The target is the Asp23/Gls24 family envelope stress response protein from Beutenbergia cavernae.

Target sequence: MPSPASRGRLVVTERALGKVVRHVLRDAPGVATSHAPRVACDIAGDRARIDVDVAIEWPRPAVEVCQAVVDALRSRLPREAGLQPDHIELTVVDVVAPAATATRRVE

Starting nanobody, numbered sequentially along the chain: QVQLQESGGGSVQAGGSLKLSCAASGRTLRLYTIGWFRQAPGQDREFVATIDHRGDTNYADSVKGRFTISRDNAKNTGYLQMNSLKPEDTAVYYCAAGAGFGLLEEEDFNYWGQGTQVTVSS

This is the structural model for those sequences.
């Protein structure tokens, strides 16, 4: 029952969760920071479903970047938002370099 | 999915040296921070050192100047060189890997090894 507020429960909105996710993405190695990522979040109780569109920094391998992003979200969201991300879908929509059209999902 | 395997632990006299290795399999750790933590009997696990994907390092005050963390991304392996060992360095040492920057707390790390015993006798 511990909470930062002595009188109530912490409530995180989907908009606020989206901002936390965007913050985590800015710190993630290999994610291009030149474009705001599309983030969609769905909260159910203490669990969250997260769908993210990201751009990758060339020449980093997309698989390595995506794996690190998923791991960063899984470690940071419980601490920073109090939510367990039980589903994370990550789509690569751009590469910051000459044009690339890579799309990948991570569950 | 990721497995971390520590090696290089053992017993040594005070003032001696040991080099720990942390070999990773199942995933390349090039973009991860590699960290070392330790736990003495009856105590909480404590931070020892980290090296991030760019090679930047952090050390606990108690080990600065004596321990050096490094990594070899081609071998998917992290290292902890421990010099001038003291009896208070006796602990189980754990390798960890996590994504992101500024990782100092154990909850920041996604993957953990099983630990290797380091015993420093006086």
């Amino acid at each position: 029952m511990p909470s930062p507020a002595s009188r109530g429960r912490l409530v995180v909105t989907e908009r606020a969760l989206g901002k936390v996710v965007r913050h985590v993405l800015r710190d993630a190695p290999g994610v291009a920071t030149s474009h705001a990522p599309r983030v969609a979040c769905d909260i159910a109780g203490d669990r969250a479903r997260i769908d993210v569109d990201v751009a990758i920094e060339w020449p980093r391998p997309a698989v390595e970047v995506c794996q690190a992003v998923v791991d960063a979200l899984r470690s940071r969201l419980p601490r920073e938002a109090g939510l367990q991300p039980d589903h994370i879908e990550l789509t690569v929509v751009d590469v910051v370099a000459p044009a690339a059209t890579a799309t990948r999902r991570v569950e | 999915q990721v497995q971390l395997q520590e090696s290089g632990g053992g017993s040594v006299q005070a003032g001696g040296s040991l080099k720990l290795s942390c070999a990773a399999s199942g995933r390349t750790l090039r973009l991860y921070t590699i960290g070392w933590f330790r736990q003495a009997p009856g105590q909480d696990r404590e931070f020892v050192a980290t090296i991030d994907h760019r090679g930047d390092t952090n050390y606990a005050d108690s080990v600065k100047g004596r321990f050096t963390i490094s990594r070899d991304n081609a071998k998917n392996t992290g290292y902890l060189q421990m010099n001038s060992l003291k009896p208070e360095d006796t602990a189980v040492y754990y390798c960890a890997a996590g994504a992101g920057f500024g990782l100092l707390e154990e909850e920041d790390f996604n993957y953990w090894g099983q630990g290797t015993q380091v015993t420093v006798s006086s």

All structures and binding effects described here are computed, and however plausible, none has been measured.

## Design 1: L31P, Y32F and N110Q

Together, L31P, Y32F and N110Q are predicted to be severely damaging. In the parent, which is the best design so far, the binder's Leu31 in CDR1 lies against the target's Pro29, Arg60, Glu64 and Val65. Neighboring Tyr32 rests on the target's Ala68 and hydrogen bonds to Asp71 and the Gln67 backbone, while Asn110 in CDR3 bonds to the backbone of Asp71. The variant cannot be placed reliably on the target, and no single change can be blamed.

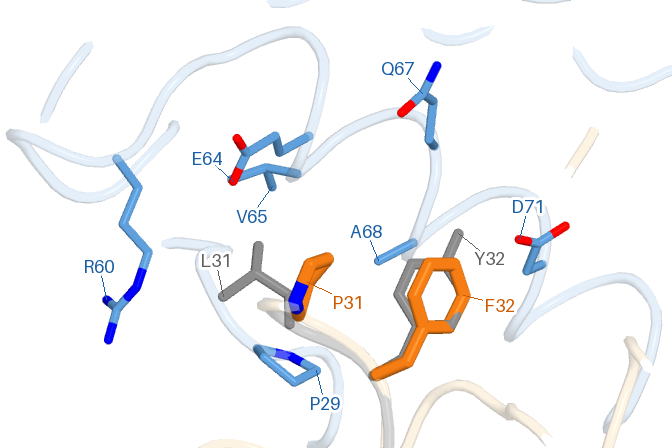
L31P and Y32F laid onto the parent's pose near the target's Pro29, Glu64 and Asp71, with old side chains gray, new ones orange and target residues blue. Only one of the repeated predictions is pictured each time, with dashes for its possible hydrogen bonds; only those that persist from model to model count as bonds in the text.

## Design 2: Y32T

Y32T is predicted to diminish binding. Threonine keeps a hydroxyl but holds none of the tyrosine's contacts with the target's Gln67, Ala68 and Asp71, probably because it is too short. The binder's Leu31 also loses touch with the target's Arg60.

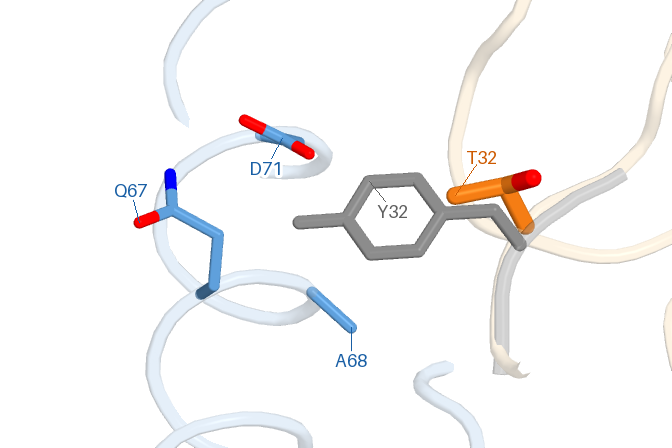
Y32T with the target's Gln67, Ala68 and Asp71.

## Design 3: N110D

The change N110D is predicted to diminish binding sharply, and no dependable pose emerges. Aspartate has nearly the shape of asparagine, but lacks its hydrogen bond donor and would put negative charge beside the target's Asp71. Either difference could explain the loss.

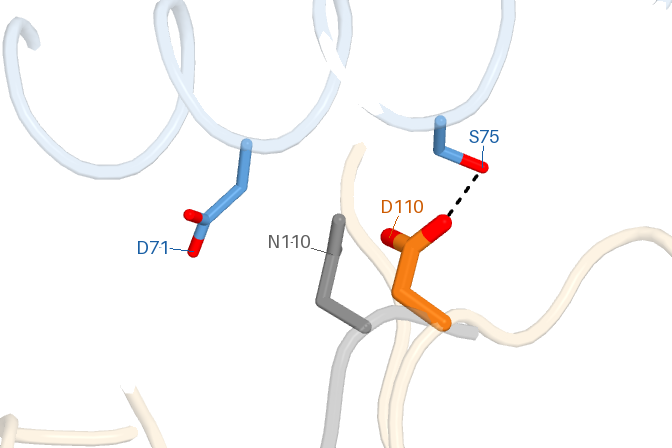
N110D beside the target's Asp71 and Ser75.

## Design 4: A99V

A99V, in CDR3, is predicted to be advantageous. The alanine touches Ala68, Asp71 and Ala72 on the target's helix, whereas valine contacts just the alanines. Their small side chains leave a shallow nonpolar patch, which valine plausibly covers more fully. This design becomes the parent.

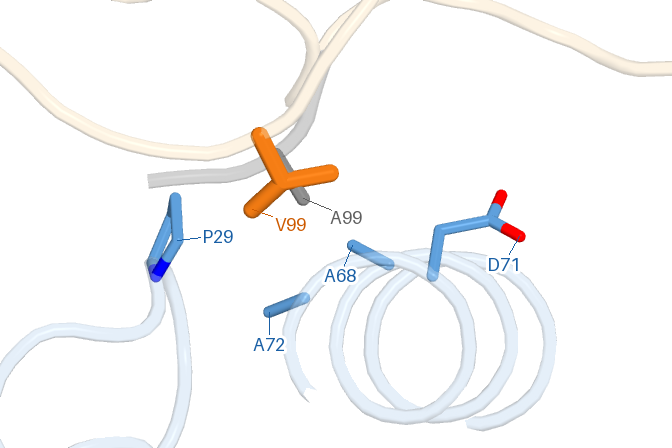
A99V among the target's Pro29, Ala68, Asp71 and Ala72.

## Design 5: N110R

With N110R, binding is predicted to diminish. Arginine forms a salt bridge with the target's Asp71 and reaches Arg74, but gives up asparagine's hydrogen bond to the Asp71 backbone. That bond may be worth more than an exposed charge pair, and the nearby positive charge of Arg74 may add a cost.

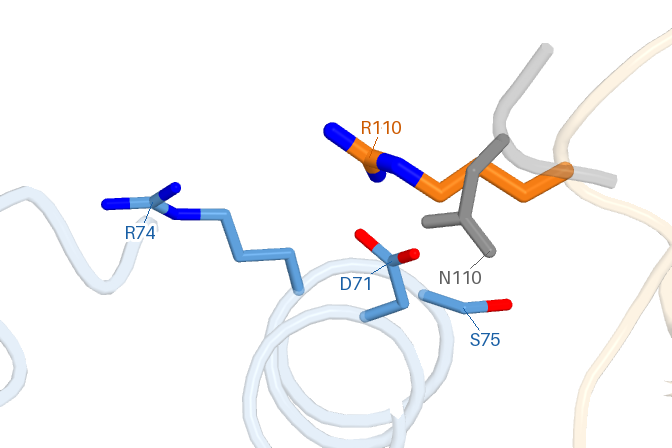
N110R with the target's Asp71, Arg74 and Ser75.

## Design 6: F101K, N110H and Y111K

The CDR3 changes F101K, N110H and Y111K are jointly predicted to be damaging. Lys101 meets the target's Asp27, which phenylalanine only brushes. His110 lies against the target's Asp71 and Ser75 without the backbone bond, and Lys111 grazes Asp71 where tyrosine hydrogen bonds to it.

Elsewhere, the binder's Val99 gains contact with the target's Ala28, and the target's Arg79 trades its salt bridge to Asp108 for a backbone hydrogen bond with Glu107. The lost bonds to Asp71 are a likely cause, though the effects cannot be separated.

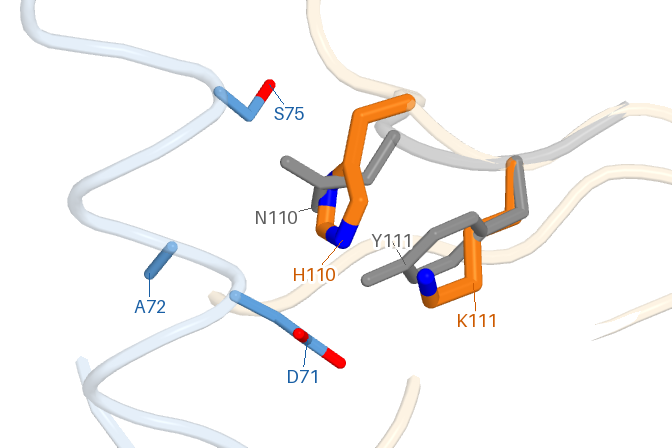
N110H and Y111K near the target's Asp71, Ala72 and Ser75, with the parent laid onto the new pose.

## Design 7: D52N

D52N is predicted to be tolerated, leaving binding about the same. Neither residue at this CDR2 position makes lasting contact with the target, which probably explains why the charge matters little. The parent keeps Asp52.

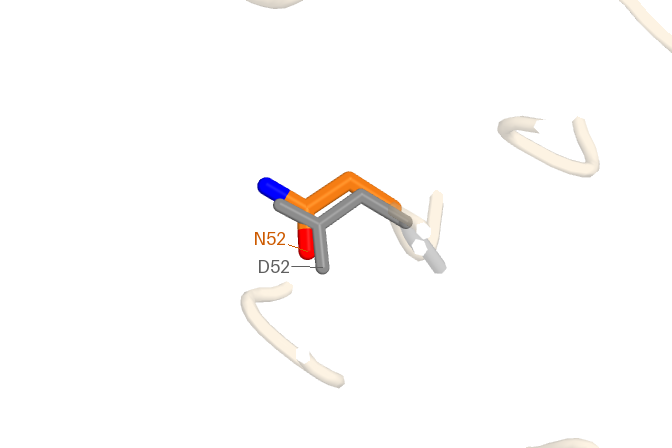
D52N, with no target residue close enough to be drawn.

## Design 8: V99L

For V99L, the prediction is severe damage. Valine fits against the target's Ala68 and Ala72, but with leucine the binder finds no convincing placement. The space seems to favor valine over alanine yet leave too little room for a longer branched side chain.

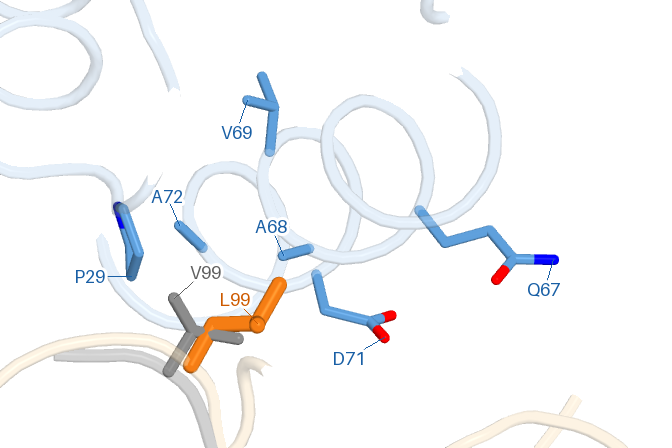
V99L laid onto the parent's pose near the target's Ala68, Val69 and Ala72.

## Design 9: L31Y

L31Y is predicted to diminish binding. Tyrosine keeps leucine's contacts with the target's Pro29, Glu64 and Val65, adds Ala68 and a hydrogen bond to Glu64, and loses Arg60. The contacts alone do not explain the decline, though a flat ring may fit this site less snugly than leucine.

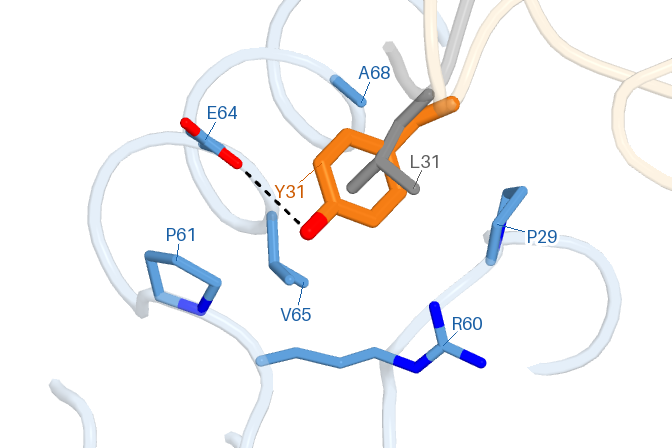
L31Y among the target's Pro29, Arg60, Glu64, Val65 and Ala68.

## Design 10: L31V, Y32R and Y111L

Combining L31V, Y32R and Y111L is predicted to be highly damaging, and the binder's position becomes uncertain. The changes shorten the side chain beside the target's Pro29 and Val65 and remove both tyrosines that bond to Asp71. Arg32 could in principle pair with that aspartate, but it does not rescue the combination.

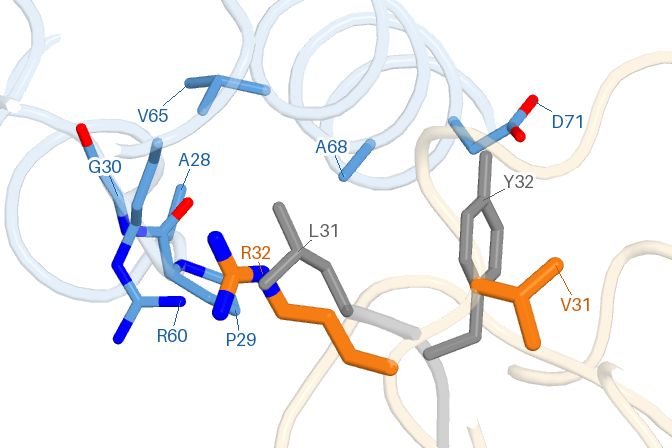
Y32R and L31V laid onto the parent's pose near the target's Pro29, Val65, Ala68 and Asp71.

## Design 11: R27P, E105D and D108E

As a group, R27P, E105D and D108E are predicted to be tolerated, with little net effect. Pro27 in CDR1 gives up arginine's contact with the target's Gln67 and its salt bridge to Asp71. Position 105 stays clear of the target, and Glu108 preserves the salt bridge to the target's Arg79. The binder's Arg27 thus appears dispensable, unless another change offsets its loss. These changes are not carried forward.

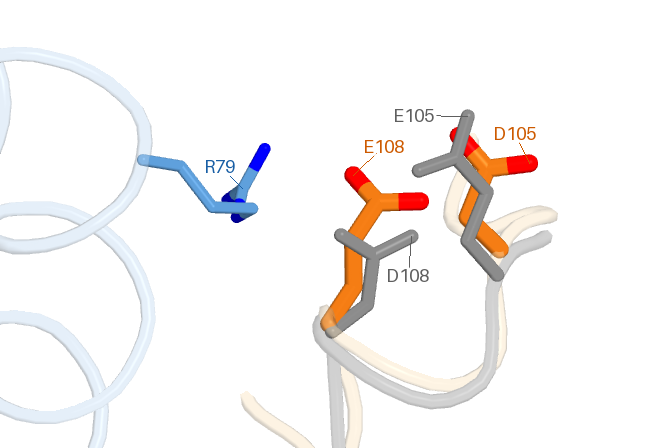
D108E and E105D with the target's Arg79.

## Design 12: N110D

N110D, now in the parent carrying Val99, is again predicted to be severely damaging. As in design 3, a carboxylate replaces the amide that bonds to the backbone of the target's Asp71, and no reliable pose results. The gain at position 99 evidently cannot compensate.

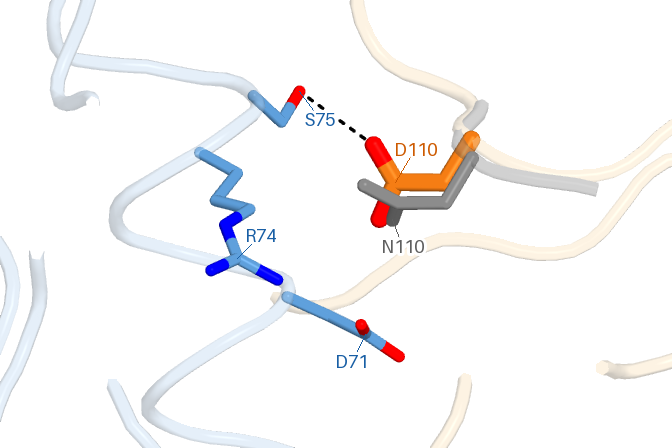
N110D near the target's Asp71, Arg74 and Ser75.

## Design 13: D108Q

D108Q is predicted to boost binding. Aspartate forms a salt bridge with the target's Arg79, while glutamine only skims Ser75 and Arg79, so the contacts do not account for the gain. One possibility is that it helps to remove a charge from this acidic stretch of CDR3, which faces a partly acidic target surface. This design becomes the parent.

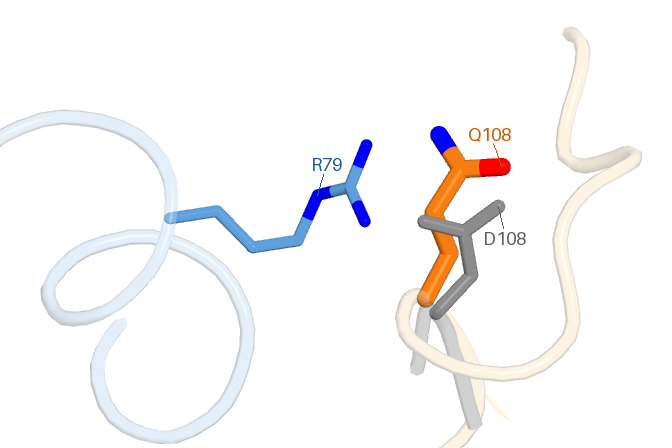
D108Q beside the target's Arg79.

## Design 14: R27V, F101L and E107D

The set R27V, F101L and E107D is predicted to be advantageous. Val27 loses the salt bridge to the target's Asp71 and only brushes Gln67, and Leu101 drops a faint contact with the target's Asp27. Asp107 forms a salt bridge with the target's Arg79, which glutamate simply lies against, and the binder's Leu31 gains contact with the target's Ala68. The new charge pair may contribute, but no design isolates it. All three changes pass into the parent.

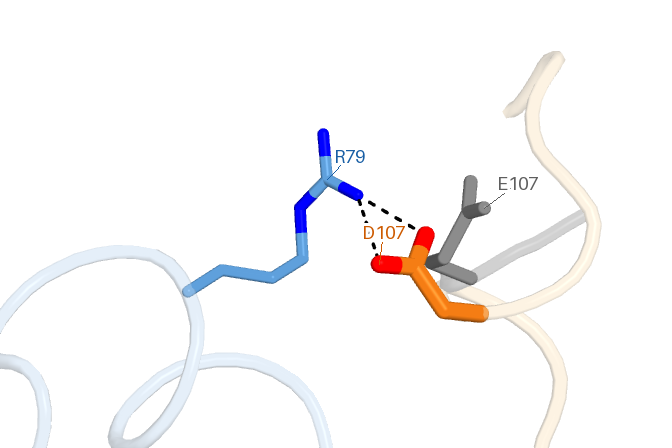
E107D beside the target's Arg79.

## Design 15: Y32N

Binding is predicted to diminish greatly with Y32N. In this parent, Tyr32 covers the target's Ala68 and hydrogen bonds to Asp71, whereas the asparagine variant has no trustworthy pose. As with threonine, a small polar side chain seems unable to supply the ring's surface and reach.

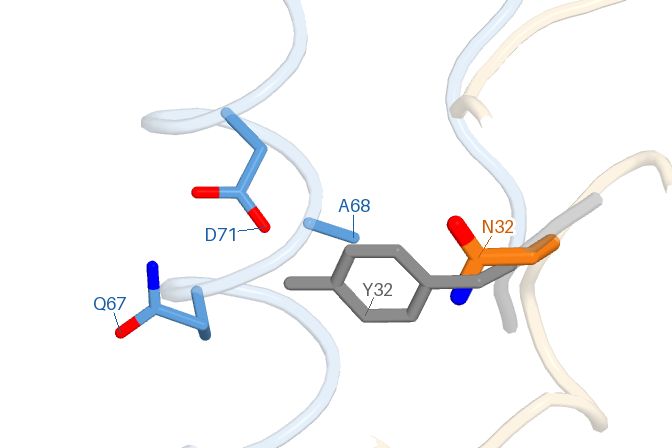
Y32N with the target's Gln67, Ala68 and Asp71.

## Design 16: V27T, L31I and H53L

V27T, L31I and H53L together are predicted to be strongly damaging. Thr27 grazes the target's Gln67 as valine does, and Leu53 in CDR2 retains histidine's contact with the target's Pro29. Ile31 keeps Pro29 and Ala68 but loses Arg60, Glu64 and Val65. This points to isoleucine's earlier branching as a poor fit, although the other changes may share the blame.

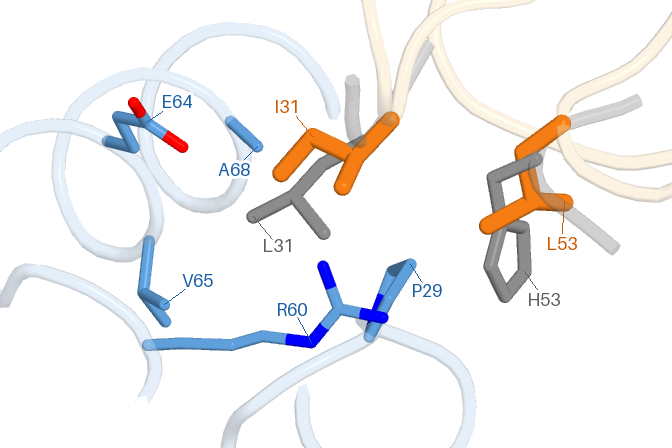
L31I and H53L with the target's Pro29, Arg60, Glu64, Val65 and Ala68.

## What this target wants from a binder

The best overall is design 14, carrying R27V, A99V, F101L, E107D and D108Q. It is predicted to bind far better than the starting nanobody, and its interface is modelled with confidence.

Final sequence: QVQLQESGGGSVQAGGSLKLSCAASGVTLRLYTIGWFRQAPGQDREFVATIDHRGDTNYADSVKGRFTISRDNAKNTGYLQMNSLKPEDTAVYYCAAGVGLGLLEEDQFNYWGQGTQVTVSS

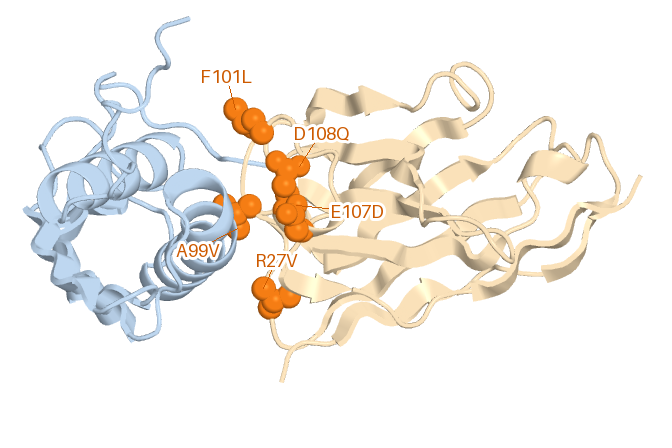
The final complex, with the target pale blue, the binder pale orange and side chains that differ from the start as orange spheres.

The predictions favor neutral hydrogen bond donors around the target's Asp71: the binder's Tyr32 and Tyr111 for the aspartate itself, and Asn110 for its backbone. The evidence is firmest at positions 32 and 110, since Tyr111 is only replaced alongside other changes. They also favor nonpolar side chains of the proper size and shape, with Val99 over the target's Ala68 and Ala72, and Leu31 between the Pro29 loop and the helix at Glu64 and Val65.

Around this core, the binder's Thr28 and Arg30 meet the target's Glu64 and His53 meets Pro29, though none is tested alone. Near the target's Arg79, the favored design has Asp107 for a salt bridge and a neutral glutamine at 108. Positions 27, 52, 101 and 105 appear more permissive.

The predictions argue against small polar residues at 32, tyrosine at 31, leucine at 99, and arginine or especially aspartate at 110. An added salt bridge or hydrogen bond does not by itself improve predicted binding when it displaces a residue that already fits.